Substitutions in a minibinder against a Striga asiatica kinase

The target is 4-diphosphocytidyl-2-C-methyl-D-erythritol kinase from Striga asiatica, possibly a single domain of it.

Target sequence: MVTDPTLDDDRWGLFVKYKRKFWFEEKDYDVPESYFYQNGEEIQPNTIELVKRFLKQVRESRGYDVDCCPPRMFENPFLPLPLEEMRKGTRDIDKFGYARVVEAAECAIQKISEETSHSYKLVQVEKAVETAASVLFMTLTAEEEDGGSEKTIQAAVYHPLGGSPVLREWRFKPITAH

Starting binder sequence: MDEVDELYNKIYDELYKSASIQLAYAYSRKIDHLKDMYRHYKGNEKLQKRSIKRMEKLFEKYKEENKKLKEKLAKAS

Computed backbone of the complex, before any changes:
């Protein structure tokens, strides 16, 4: 097991506070069962496996493909957003959340168009995972307006509540073998 | 309607009265997550009770933060 000496050893309580660089450059570690819960309470085996699955998903997908976050491990989890429910929802809270995601996605597309000297148009936000640090890990479908095909883009945007979005990183989604 | 649904609805009744949509949104995401995890831990009473307790703690934090925000807005008027 390897620990990064520049990180706080209570990484489970600070997991979502570290910059993305520290999250995705660490190797897999054995996670002692005693780190998951408060003193005197045991972790059930299926809970430990859920935590391990979550950590593996975050690392392997670089935060873009996460299906759950066990509650007692993290104050600031990576949370998949229910985009379709938010888009269709009648609650002002859902409308605000969805508008925030769209704003971040448009910011990413504009910046990516500038960086690549291609004119991209946002077609759809396929998924979004949000951290408590207000970073949105989005999978986007975009179309090049000058006759290009659709592209799948993964973009991480820092979008603080009440602030302007800032593109942190992006890539065209890697091609996977069938 | 069970205990987690009653608590969830109680919390959302207050979120709709929030002094700030940004504050309400931030807490709504946390509350929705904890309710989902409560459902995920079906059959594990200890973990389900922890989810409820965590929701209650977050609700108290929200109420305090919302109260402070309302007081600041009233002083600015």
């Amino acid at each position: 097991m390897v620990t990064d000496p520049t990180l706080d050893d209570d990484r489970w309580g600070l997991f979502v506070k570290y910059k993305r660089k520290f999250w995705f450059e660490e190797k897999d570690y054995d996670v002692p069962e005693s780190y998951f819960y408060q003193n005197g309470e045991e972790i059930q085996p299926n809970t430990i496996e859920l935590v391990k699955r979550f950590l593996k998903q975050v690392r392997e997908s670089r935060g873009y493909d996460v299906d759950c976050c066990p509650p007692r491990m993290f104050e600031n989890p990576f949370l998949p957003l229910p985009l379709e429910e938010m888009r269709k929802g009648t609650r002002d809270i859902d409308k605000f959340g969805y508008a925030r995601v769209v704003e971040a996605a448009e910011c990413a597309i504009q910046k990516i168009s500038e960086e690549t000297s291609h004119s991209y148009k946002l077609v759809q936000v396929e998924k979004a995972v949000e951290t408590a640090a207000s970073v949105l890990f989005m999978t986007l479908t975009a179309e090049e307006e000058d006759g290009g095909s659709e592209k799948t883009i993964q973009a991480a945007v820092y979008h603080p509540l009440g602030g302007s979005p800032v593109l942190r990183e992006w890539r065209f989604k890697p091609i996977t073998a069938h | 309607m069970d205990e987690v649904d009653e608590l969830y609805n109680k919390i959302y009744d207050e979120l709709y009265k929030s002094a700030s949509i940004q504050l309400a949104y931030a807490y709504s995401r946390k509350i929705d997550h904890l309710k989902d995890m409560y459902r995920h831990y079906k059959g594990n009473e200890k973990l389900q009770k922890r989810s409820i307790k965590r929701m209650e703690k977050l609700f108290e934090k929200y109420k305090e933060e919302n109260k402070k925000l309302k007081e600041k807005l009233a002083k600015a008027s």

All structures and binding changes described here are computed predictions for each variant, not measurements.

1. With p.Gln22Asn, predicted binding weakens. Gln22, on the binder's second helix, lies against the target's Phe96 and Leu161, whereas Asn keeps only Leu161. The amide is the same but the side chain is one methylene shorter, so the likely problem is reach. The starting sequence remains the working design.

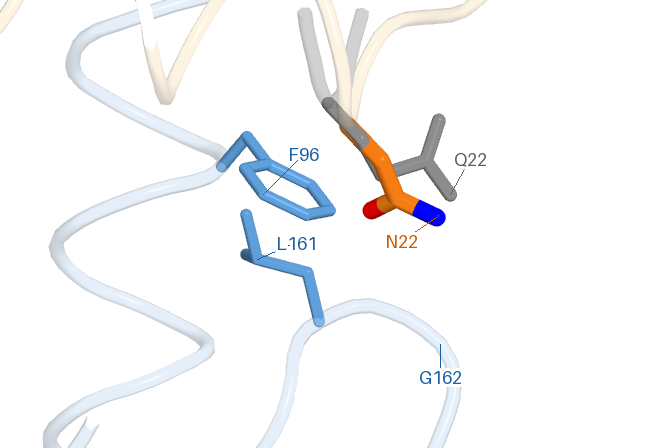
The p.Gln22Asn site beside target Phe96, Leu161 and Gly162, with the old side chain in gray, the new one in orange and target residues in blue. Dashes in these pictures mark polar contacts in a single prediction; the discussion ignores those that don't recur across predictions.

2. The p.Tyr16Glu variant is predicted to be a stronger binder than the working design. Tyr16, on the first helix, rests on the target's Arg91 and Ile93. Glu keeps Arg91 and gives up Ile93, which the binder's Leu15 now touches. An acid beside an arginine is plausibly favorable, but no salt bridge appears, and Glu16 also sits near the like charge of target Asp92, so the contacts explain the gain only partly. We carry Glu16 forward.

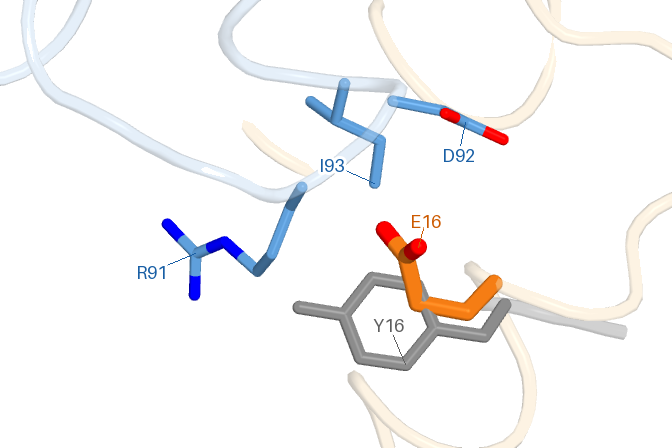
The p.Tyr16Glu substitution with target Arg91, Asp92 and Ile93.

3. Owing to p.Tyr25Ser, the modelled complex weakens sharply. Tyr25, on the second helix, lays its ring against the target's Phe96, Gly97 and Leu161 and hydrogen bonds to Glu130 on a strand. With Ser, the binder has no reliable predicted placement, so there are no new contacts to read. Presumably a hydroxyl this close to the backbone cannot reach Glu130, and nothing replaces the ring. Tyr25 stays.

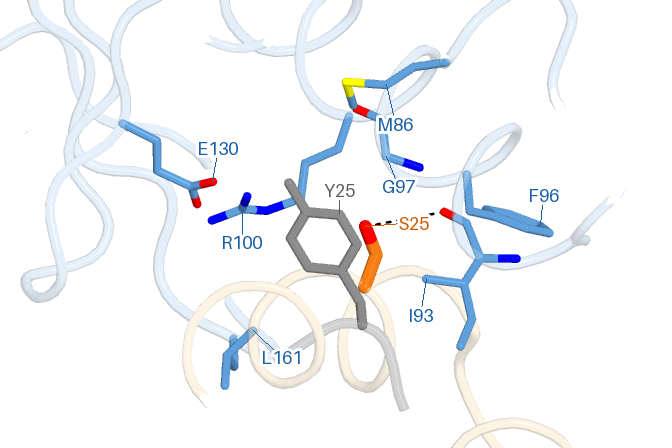
Binder position 25 for p.Tyr25Ser, with target residues including Phe96, Gly97, Glu130 and Leu161.

4. The p.Tyr25Phe substitution is worth a look, because it removes only the hydroxyl, and it is predicted to impair binding. The ring still meets the target's Phe96, Gly97 and Leu161 and adds Arg100, while the binder's Arg50 picks up target Glu41. The hydrogen bond to Glu130 is gone, however. Since the loss is milder than with Ser, I infer that the ring holds the binder in place and the hydroxyl adds to that hold. We keep Tyr.

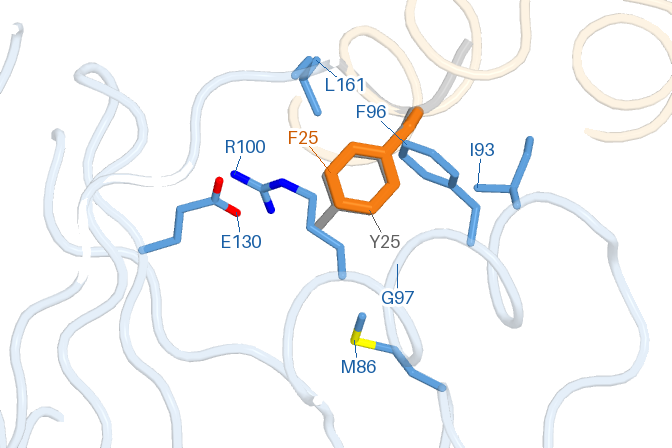
The p.Tyr25Phe substitution among target Phe96, Gly97, Arg100, Glu130 and Leu161.

5. In our computational screen, p.Ile21Lys is predicted to weaken binding. Ile21, on the second helix, fits against Asp92, Ile93 and Phe96 of a target helix. Lys retains only Phe96 and makes no salt bridge with Asp92. The binder's Glu16 now touches Ile93 and hydrogen bonds to its backbone, without making up the difference. A flexible, charged chain probably covers this largely nonpolar patch less well than a branched hydrocarbon. Ile21 is retained.

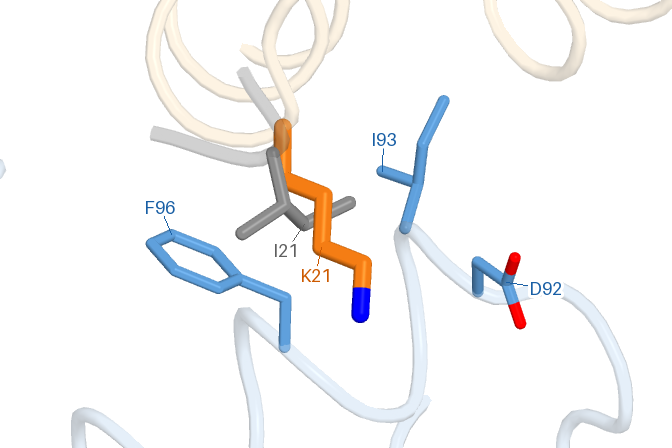
The p.Ile21Lys substitution facing target Asp92, Ile93 and Phe96.

6. Our model estimates that p.Tyr25Met greatly diminishes binding. Where Tyr engages the target's Phe96, Gly97, Leu161 and Glu130, Met leaves the binder without a dependable docking position. Met is sizeable and hydrophobic, yet it fares as Ser does and worse than Phe. That suggests the site needs the flat, rigid face of an aromatic ring. The working design is unchanged.

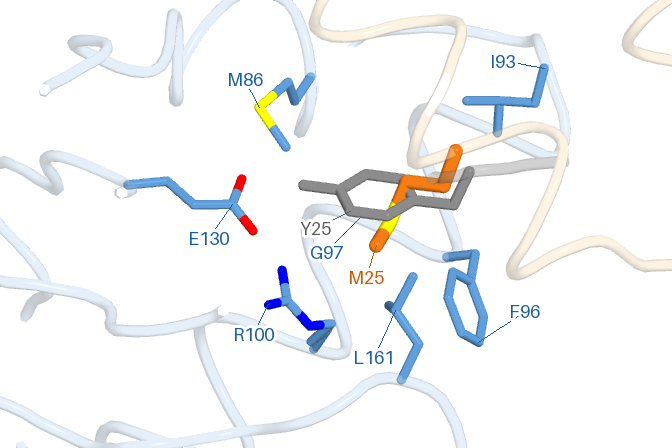
Binder position 25 for p.Tyr25Met, with target residues including Met86, Phe96, Gly97, Glu130 and Leu161.

7. With p.Met37Glu, predicted binding improves. Met37, farther along the second helix, leans on Pro71 in a target loop. Glu preserves that contact and adds a hydrogen bond to the backbone of target Arg72, and the binder's His40 gains a contact with target Asn46. The methylenes of Glu can stand in for Met against the proline while its carboxylate accepts a backbone hydrogen bond, which probably fixes this end of the helix more precisely. Glu37 joins Glu16 in the working design.

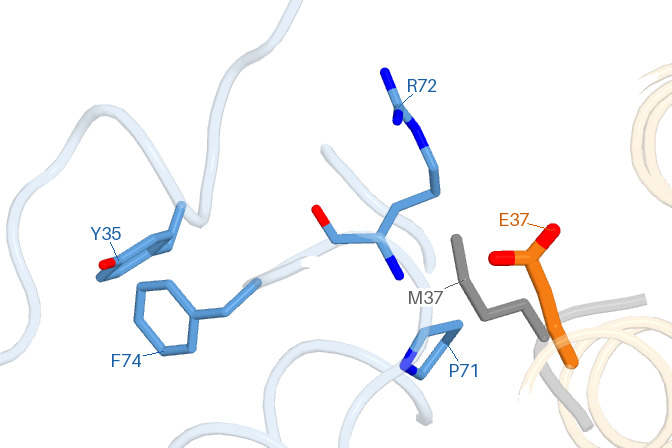
The p.Met37Glu substitution beside target Pro71, Arg72 and Phe74.

8. The p.His40Glu variant is expected to be a much weaker binder than the working design. His40, about a turn beyond Glu37, touches the target's Asn46 and Pro71 and hydrogen bonds to Thr47. Glu loses all of this and only grazes Leu50. The binder's Arg54 also moves away from target Arg72. The imidazole seems to supply both a flat packing surface and a well-placed polar atom, a combination the carboxylate does not reproduce. His40 stays.

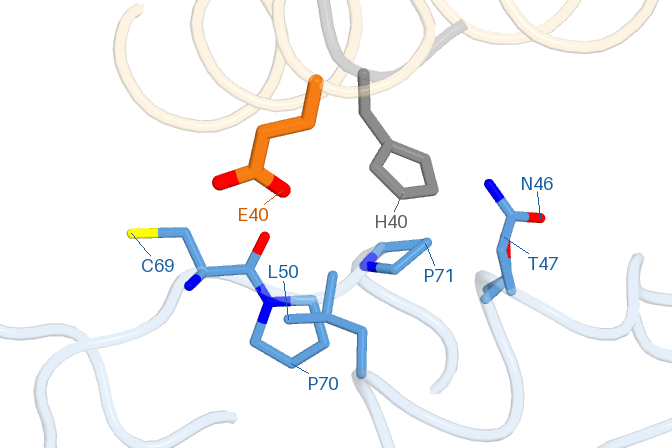
The p.His40Glu substitution with target Asn46, Thr47, Leu50 and Pro71.

9. With p.Arg54Asn, the modelled complex stays about as strong as before. Arg54, on the third helix, lies against the target's Arg72, bringing like charges together. Asn makes no persistent contact with the target. Lost packing and relieved repulsion may cancel, or the position may simply contribute little. The substitution is not carried forward.

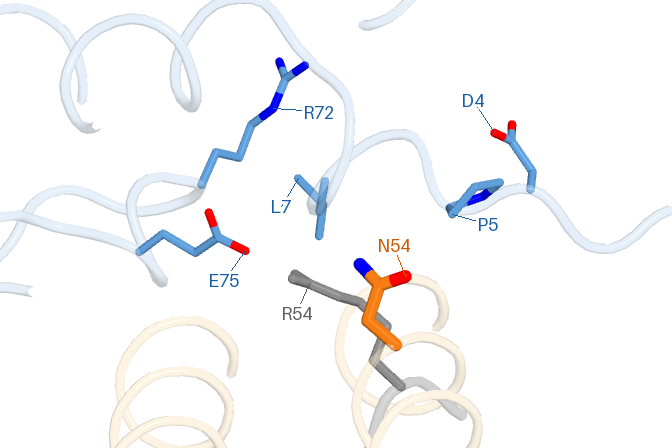
The p.Arg54Asn substitution near target Asp4, Arg72 and Glu75.

10. The p.Gln22Val substitution merits a look, because it trades an amide for a branched hydrocarbon, and it is predicted to impair binding. Val touches the target's Phe96 and Leu161, just as Gln does, so the contacts alone do not explain the loss. Both Val and Asn are shorter than Gln and less comfortable in a helix, and either property could matter. We keep Gln22.

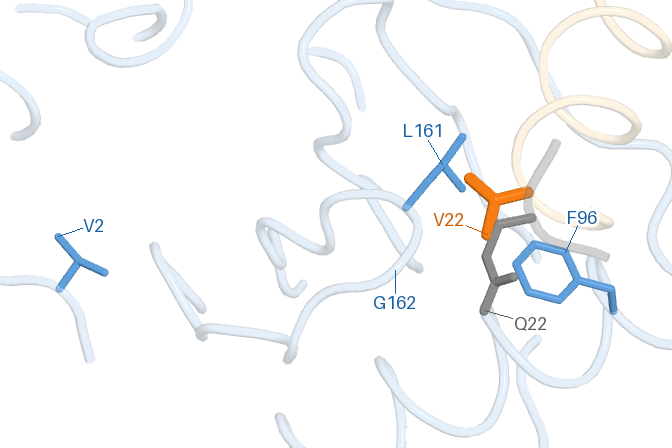
The p.Gln22Val substitution beside target Phe96, Leu161 and Gly162.

11. In our computational screen, p.Arg54Asp is predicted to leave binding essentially unchanged. Reversing the charge opposite target Arg72 might in principle create a salt bridge, but Asp gives up the packing of Arg54 and finds no lasting partner, perhaps because it is too short. Together with Asn, this suggests that position 54 is peripheral. The working design keeps Arg.

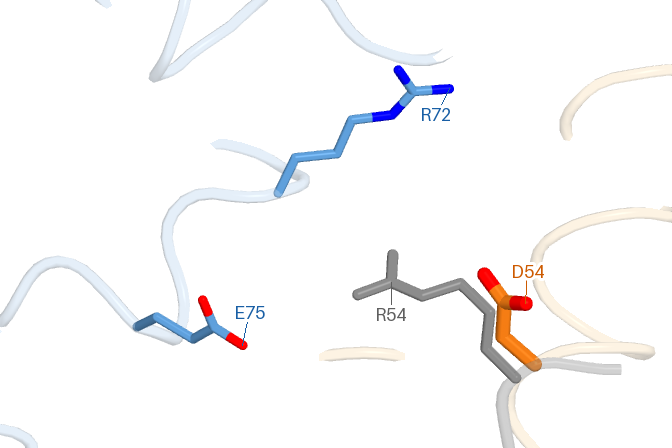
The p.Arg54Asp substitution with target Arg72 and Glu75.

12. Our model estimates that p.Ser28Pro severely diminishes binding. Ser28 sits within the second helix, against the target's Ile93, and the Pro variant cannot be placed on the target with any confidence. Proline lacks the backbone amide hydrogen that a helix needs, and here it falls about a turn from Tyr25. Distortion of the main binding helix is the likely cause. Ser28 is retained.

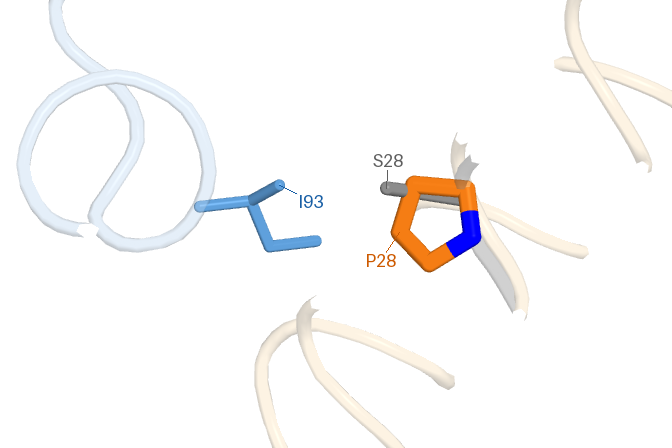
The p.Ser28Pro variant laid onto the earlier design's pose, beside target Ile93.

13. With p.Leu47Ile, predicted binding weakens greatly. Position 47 is on the third helix, and neither Leu in the working design nor Ile in the variant makes a consistent target contact. Nevertheless the binder shifts on the target, and its His40 loses both the contact with Asn46 and the hydrogen bond to Thr47. The effect appears indirect: branching at the beta carbon may disturb how the binder's helices sit together, though the contacts do not establish that. Leu47 stays.

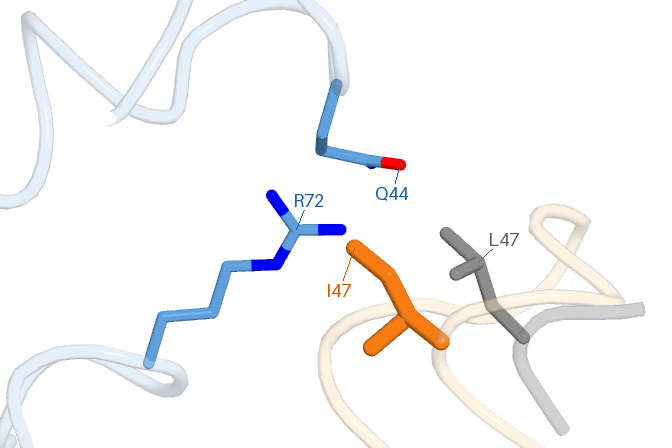
The p.Leu47Ile substitution with target Gln44 and Arg72.

14. The p.Glu37Lys variant is predicted to be a far weaker binder than the working design. Lys still touches target Pro71, but its ammonium group cannot accept the hydrogen bond that Glu takes from the Arg72 backbone. The binder changes position, and its His40 again lets go of target Asn46 and Thr47. Met, Glu and Lys all reach the proline, so the end group probably decides the outcome, with a positive charge near Arg72 the least suitable. We keep Glu37.

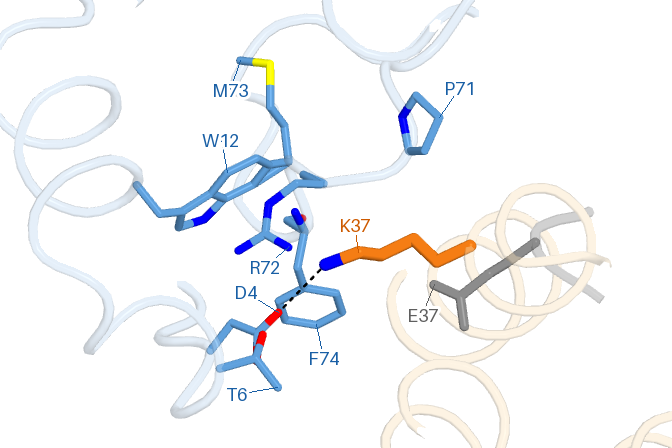
The p.Glu37Lys substitution with target residues including Pro71, Arg72 and Phe74.

15. Owing to p.Ile21Arg, the modelled complex weakens. Like Lys, Arg holds on to target Phe96 but loses Asp92 and Ile93. The binder's Ser28 also leaves Ile93, and new contacts from binder Glu16 to target Ile93 and from binder Tyr41 to target Gln44 do not compensate. Neither basic residue pairs with Asp92, which supports the view that this position is about nonpolar fit. Ile21 stays.

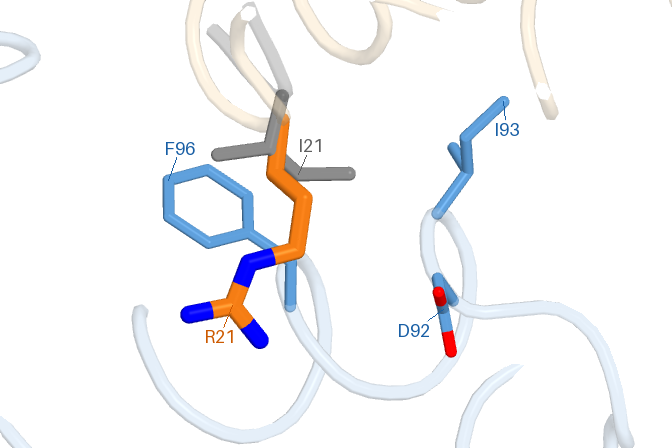
The p.Ile21Arg substitution facing target Asp92, Ile93 and Phe96.

The best design overall is p.Tyr16Glu/p.Met37Glu. It is predicted to bind far better than the starting design, and its interface is modelled with confidence.

Final binder sequence: MDEVDELYNKIYDELEKSASIQLAYAYSRKIDHLKDEYRHYKGNEKLQKRSIKRMEKLFEKYKEENKKLKEKLAKAS

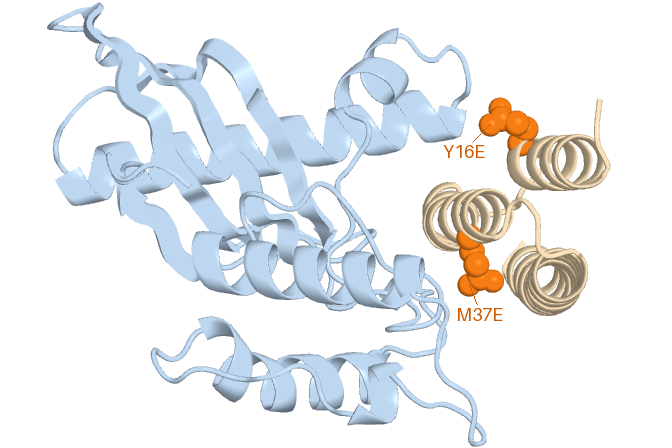
The whole final complex, with the target in pale blue, the binder in pale orange and the substituted side chains, Glu16 and Glu37, as orange spheres.

The predictions favor a binder whose second helix spans two patches on this target. At the first, around target Ile93, Phe96 and Leu161, they call for an aromatic ring at binder position 25, preferably Tyr with its hydroxyl reaching Glu130. Nonpolar Ile is preferred at 21, Gln over shorter residues at 22, and Glu over Tyr at 16, beside target Arg91. At the second patch, they favor a hydrogen-bond acceptor such as Glu at 37, lying on target Pro71 and reaching the Arg72 backbone, together with His at 40 against target Asn46 and Thr47.

The same predictions argue against basic residues at 21, Lys at 37, nonaromatic side chains at 25, Glu at 40 and Pro at 28. Position 54 tolerates Arg, Asn or Asp about equally. A position without steady target contacts is not necessarily free to change, however: at 47, even exchanging Leu for Ile carries a large predicted cost.